The target is a DUF2383 domain-containing protein from Bacillota, possibly one domain of a longer chain. Its site is a mostly helical surface that mixes nonpolar, polar and charged side chains.

Target sequence: MNSNIEFLDYIYQNAEMGKSTISELINIVKDEPYRKNLESQLKEYNEIFNITNNKIKDTQESSKGIGTLTKITSYIMINIKTLTNKTPSHISEMLIQGSTMGIIDITKRLKQYKDATQDIKDIANRLLKFEQQNVEEMKKFL

The starting design, a 65-residue minibinder: SEEEVLRRFEEIKPFLREYKRKLRERRGPSASDEAVFSAIRFALRWPGIFSDFTDEQIDRLVEKV

Every structure and outcome here is a computational prediction, and none has been measured. Each trial makes substitutions in the parent sequence, the best binder so far, which stays unchanged unless a variant improves on it.

What does Leu16Glu+Pro47Lys do, given that Leu16 in binder helix 1 touches target Ile72, and Pro47 in helix 2 touches target Gly98? The pair is predicted to be damaging. No reliable binding arrangement emerges, perhaps because charges replace nonpolar contacts, though either substitution could be responsible.

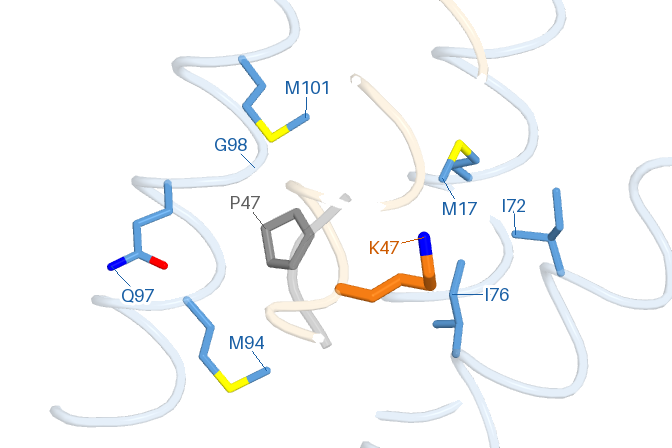
Pro47Lys overlaid on the parent pose, with the old side chain gray, the new one orange and target residues, including Ile76 and Gly98, blue. Dashes in these pictures mark polar contacts in a single prediction; the text goes by what most predictions agree on, which may be fewer bonds.

Binder Arg27 forms a salt bridge with target Asp9, while Ala39 rests against target Tyr10, so how does Arg27Glu+Ala39Glu fare? It is a poorer predicted binder, with no dependable pose. The added negative charges may repel target Glu6 and Asp9.

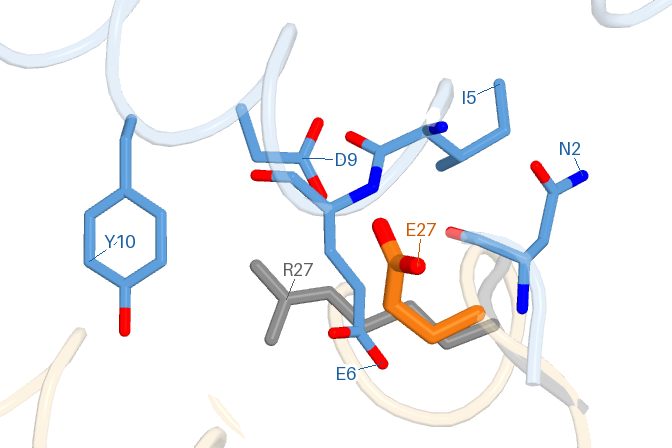
Arg27Glu overlaid on the parent pose, near target Glu6 and Asp9.

What follows Trp46Ile, where the helix 2 tryptophan contacts target Met17, Gly18, Ile76 and Met101 and hydrogen-bonds to Thr21? The modelled interface deteriorates, leaving the binder's placement uncertain. Isoleucine probably cannot cover the surface that the broad indole ring spans.

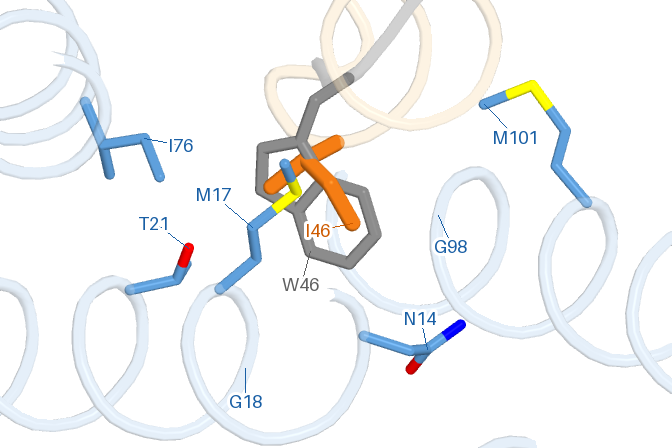
Trp46Ile among target Met17, Gly18, Thr21 and Met101.

Binder Gly48 makes a backbone hydrogen bond with target Asn79, and loop residue Ile49 grazes target Ile76 and Asn79. What of Gly48Ser+Ile49Asn? The variant is less likely to bind, by the model, and has no settled pose. The end of helix 2 may need glycine's flexibility, but neither substitution is tested alone.

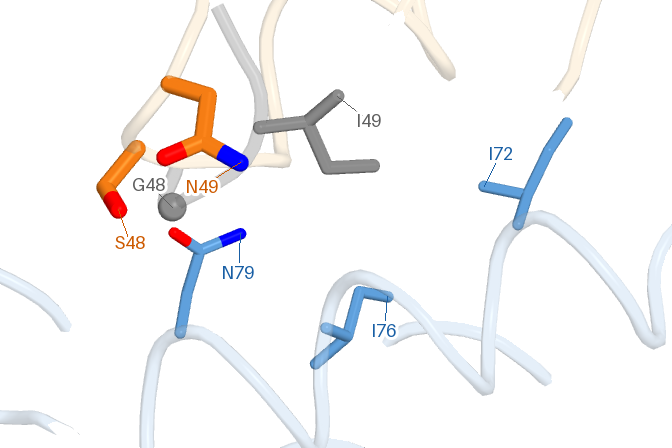
Gly48Ser+Ile49Asn overlaid on the parent pose, near target Ile76 and Asn79.

How does Phe42Gln affect helix 2, whose phenylalanine lies against target Gln13, Asn14, Met17, Met101 and Asp105? The result is a poorer predicted binder without a convincing pose. Despite its polar neighbours, this position seems to need a nonpolar side chain.

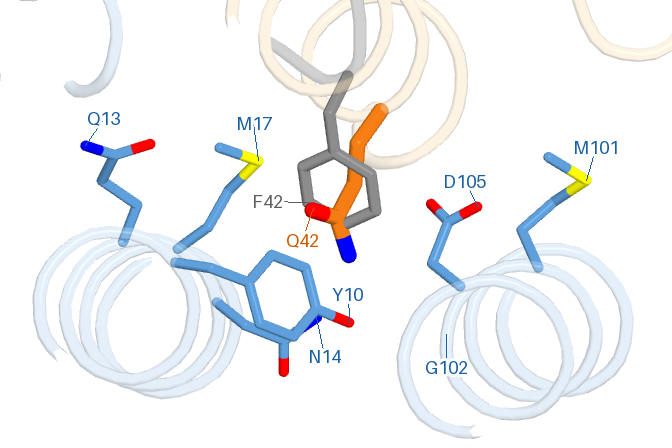
Phe42Gln beside target Gln13, Asn14, Met17 and Met101.

Binder Tyr19 leans on target Thr68 and Leu69 from helix 1, so what does Tyr19Leu bring? It is predicted to be damaging, and the binder cannot be placed reliably. Hydrophobicity alone appears insufficient, suggesting a role for tyrosine's ring or hydroxyl.

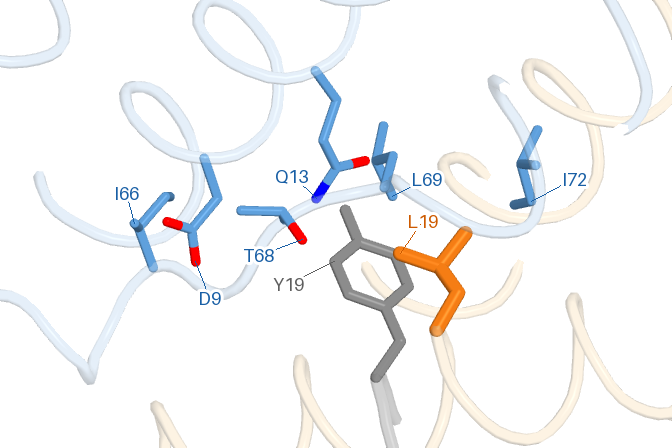
Tyr19Leu near target Thr68, Leu69 and Ile72.

What happens with Ala39Leu+Pro47Met, where alanine meets target Tyr10 and Gln13, and proline meets target Gly98? The modelled interface improves greatly, and this becomes the parent sequence. In a shifted pose, binder Leu39 contacts target Asp9, Tyr10 and Gln13, while Met47 reaches target Ile72, Tyr75 and Ile76. Larger nonpolar side chains plausibly fill spare room, although their separate contributions are unknown.

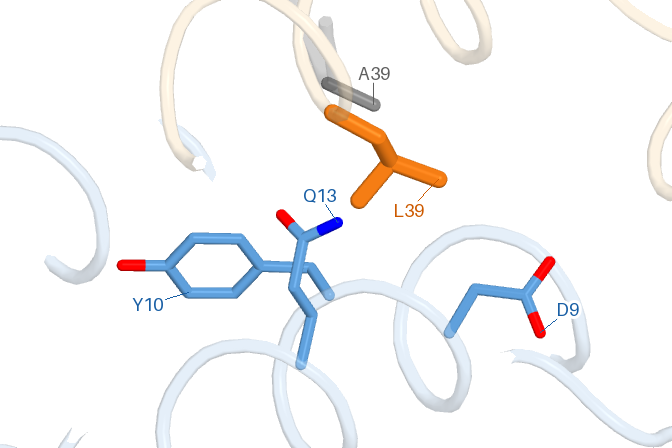
Ala39Leu beside target Asp9, Tyr10 and Gln13.

Binder Arg26 pairs with target Asp9, and Ser38 now hydrogen-bonds to target Arg109. Where does Arg26Tyr+Ser38Glu lead? It gives a much poorer predicted binder with no trustworthy pose. Tyrosine cannot keep the salt bridge, which may explain part of the loss.

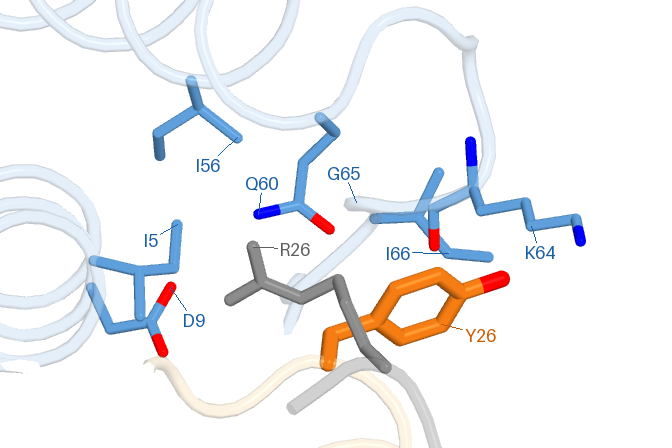
Arg26Tyr overlaid on the parent pose, near target Ile5, Asp9 and Gln60.

What about Leu44Trp+Trp46Leu, when leucine only brushes target Ile72 and tryptophan covers target Met17, Gly18, Gly98 and Met101? Binding is far less likely, by the model, and no clear pose appears. A tryptophan elsewhere on helix 2 apparently cannot stand in for the original, and may itself obstruct packing.

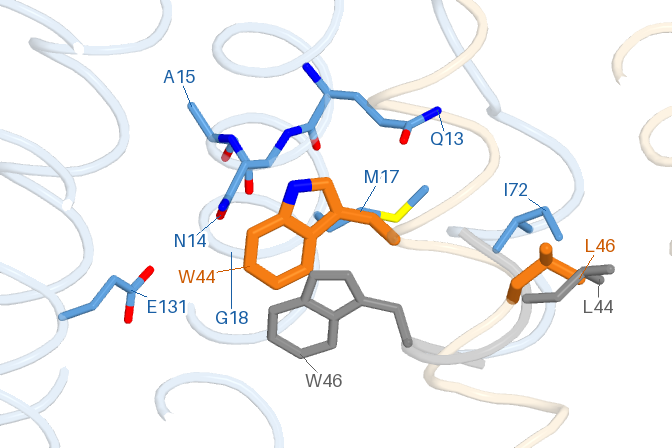
Leu44Trp+Trp46Leu overlaid on the parent pose, near target Met17, Gly18 and Ile72.

How does Glu34Asp+Trp46Phe compare, changing that same tryptophan and a helix 2 glutamate with no consistent target contact? The modelled interface deteriorates. The pose shifts, with binder Asp34 making a backbone hydrogen bond to target Arg109, and Phe46 touching target Met17, Gly18, Thr21 and Ile76. The smaller ring may fill this patch less well, though Asp34 could also matter.

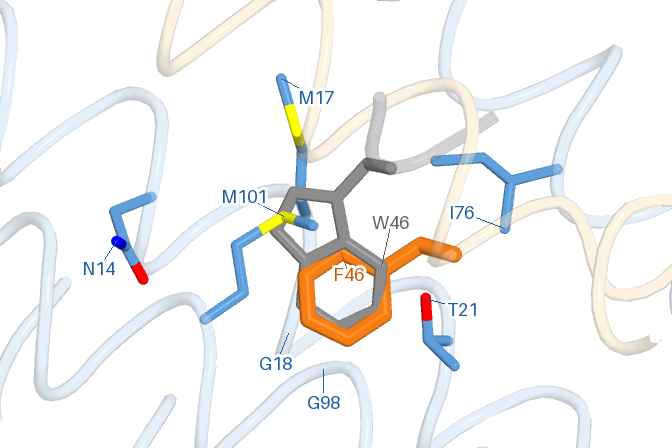
Trp46Phe among target Met17, Gly18, Thr21 and Ile76.

Binder Phe42 now contacts target Tyr10, Asn14, Met101 and Asp105, so what comes of Phe42Leu? It is predicted to be strongly advantageous and is carried forward. Leucine settles against target Tyr10, Gln13, Asn14 and Met17 as the pose moves. Together with the glutamine trial, this suggests that a compact nonpolar side chain fits best.

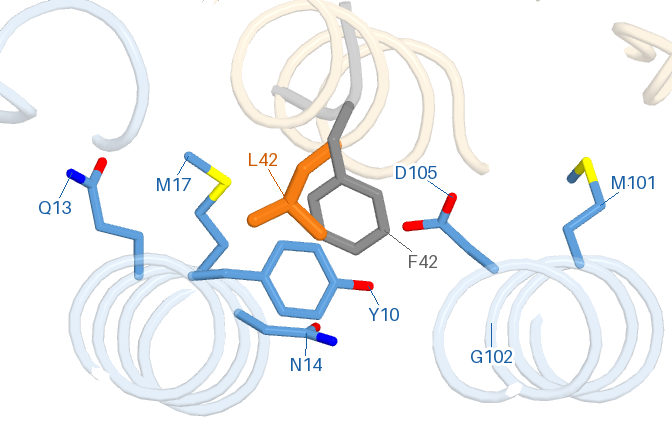
Phe42Leu beside target Tyr10, Gln13, Asn14 and Met17.

What does Phe15Leu change in helix 1, where the ring rests on target Lys71 and Tyr75? It is predicted to be tolerated, with about the same outcome, so the parent sequence keeps phenylalanine. Leucine contacts target Thr68, Lys71 and Ile72, apparently offering comparable packing.

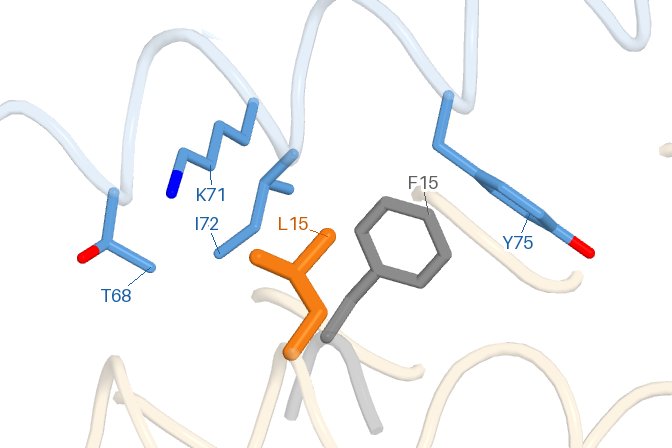
Phe15Leu near target Thr68, Lys71, Ile72 and Tyr75.

Binder Glu11 skims target Tyr75, and loop residue Phe50 contacts target Leu83 and Met94. How does Glu11Val+Phe50Thr turn out? This better predicted binder becomes the parent sequence. Valine still makes little contact, whereas threonine keeps both packing partners and hydrogen-bonds to target Asn79. That added polar contact is a plausible source of the gain.

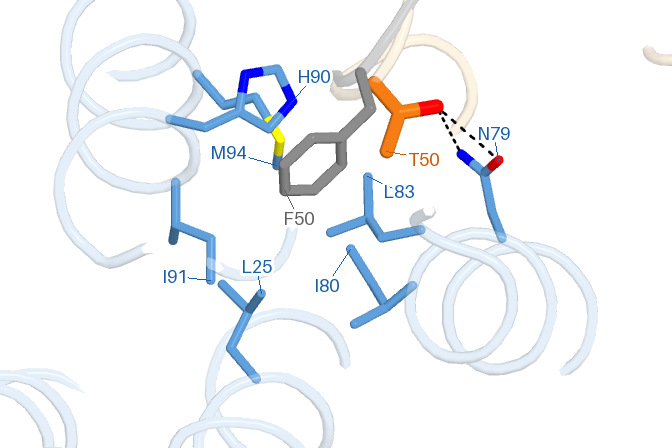
Phe50Thr beside target Asn79, Leu83 and Met94.

With binder Val11 retained, what does Thr50Phe do to the loop beside target Asn79, Leu83 and Met94? The reversal is predicted to be damaging. Phenylalanine touches target Leu25, Ile80, Leu83 and Met94 but loses the bond to Asn79. This isolates a benefit from threonine, probably through its hydroxyl.

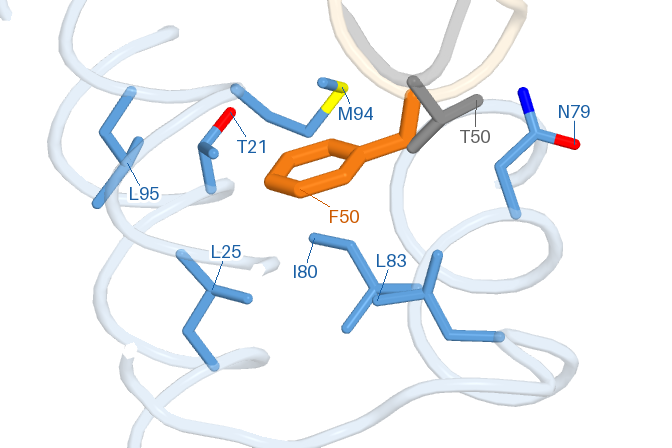
Thr50Phe among target Leu25, Asn79, Ile80, Leu83 and Met94.

What results from Phe15Asp+Thr50Gln, replacing the ring against target Lys71 and Tyr75 and the threonine bonded to target Asn79? The variant is less likely to bind, by the model. In a changed pose, aspartate forms a salt bridge with target Lys71, and glutamine bonds to the backbone of target Gln97. These polar contacts seemingly fail to repay those given up.

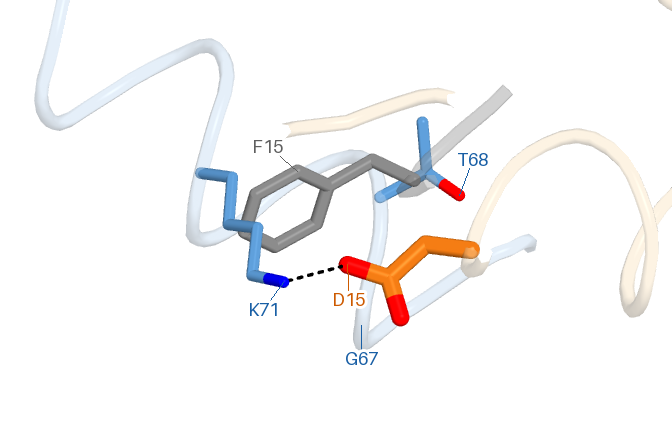
Phe15Asp near target Gly67, Thr68 and Lys71, with the parent overlaid on the new pose.

Binder Tyr19 and Trp46 now hydrogen-bond to target Gln13 and Asn14 respectively, besides packing with their rings. What is the effect of Tyr19Asn+Trp46Leu? It is predicted to be severely damaging, leaving no credible pose. Losing both rings probably strips away important packing, consistent with the earlier single substitutions.

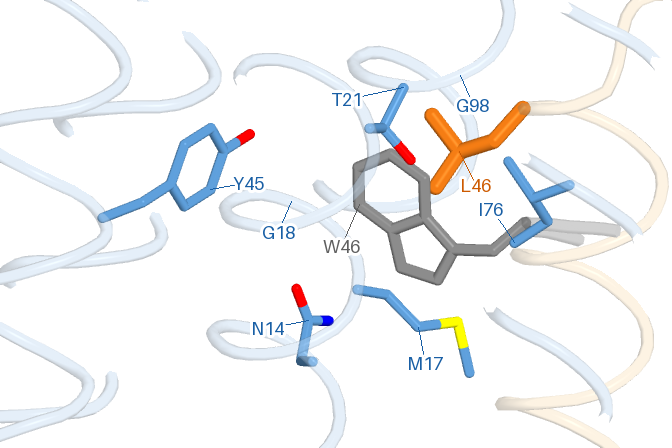
Trp46Leu near target Asn14, Met17, Thr21 and Tyr45.

And Tyr19Trp+Ser51Ala, where tyrosine meets target Gln13, Leu69 and Ile72, and the loop serine has no regular target partner? The modelled interface deteriorates sharply. The binder shifts, and the new tryptophan contacts target Ile66 instead. The larger ring may not fit tyrosine's place, although an effect of alanine cannot be excluded.

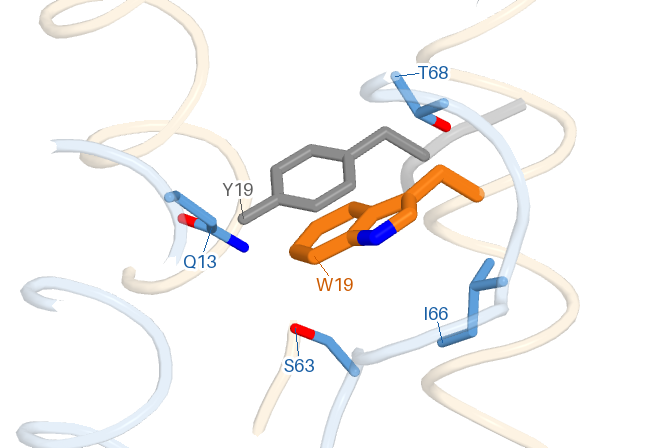
Tyr19Trp near target Gln13 and Ile66, with the parent overlaid on the new pose.

Binder Arg45 bonds to the backbone of target Gly98 and lies along Met101 and Gly102, while binder Met47 contacts target Ile72, Tyr75 and Ile76. How does Arg45Asn+Met47Val fare? It is a far poorer predicted binder. Asparagine scarcely reaches the target, valine retains only target Tyr75, and binder Thr50 loses target Asn79. One or both replacements are probably too short.

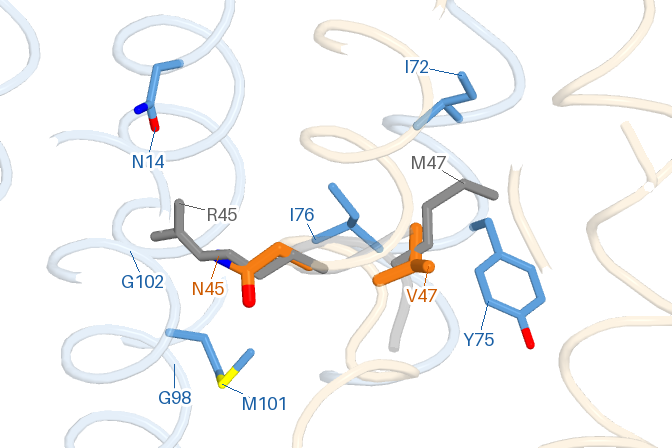
Arg45Asn+Met47Val near target Ile72, Tyr75, Gly98 and Met101.

The best design overall carries Glu11Val+Ala39Leu+Phe42Leu+Pro47Met+Phe50Thr. It is a far better predicted binder than the start, and its interface is modelled with confidence.

Final sequence: SEEEVLRRFEVIKPFLREYKRKLRERRGPSASDEAVFSLIRLALRWMGITSDFTDEQIDRLVEKV

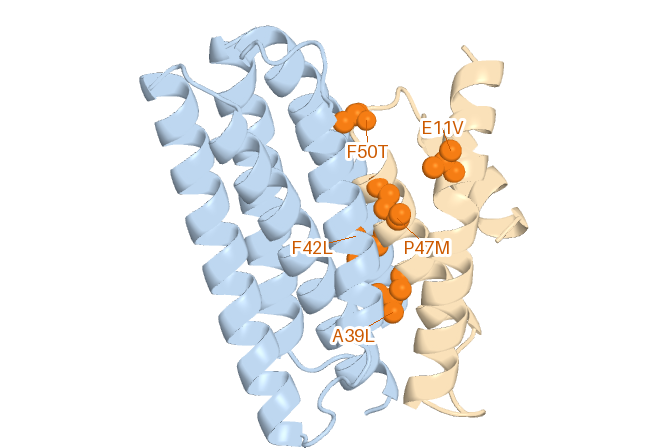
The final complex, with the target pale blue, the binder pale orange and side chains that differ from the start as orange spheres.

Against this target, the predictions favor a largely nonpolar face on binder helix 2. It places leucines at 39 and 42 against target Tyr10 and Gln13, tryptophan at 46 over target Met17, Gly18 and Thr21, and methionine at 47 against target Ile72, Tyr75 and Ile76. Around it, they favor binder Tyr19 bonding to target Gln13, Thr50 bonding to target Asn79, Arg45 reaching target Gly98, and arginines at 26 and 27 facing target Asp9. Binder position 15 accepts phenylalanine or leucine.

The evidence is most direct at binder positions 15, 19, 42, 46 and 50, since the others change only in pairs. The predictions argue against replacing Tyr19 or Trp46, making the nonpolar face polar, shortening 45 and 47 together, or bringing acidic side chains near target Asp9.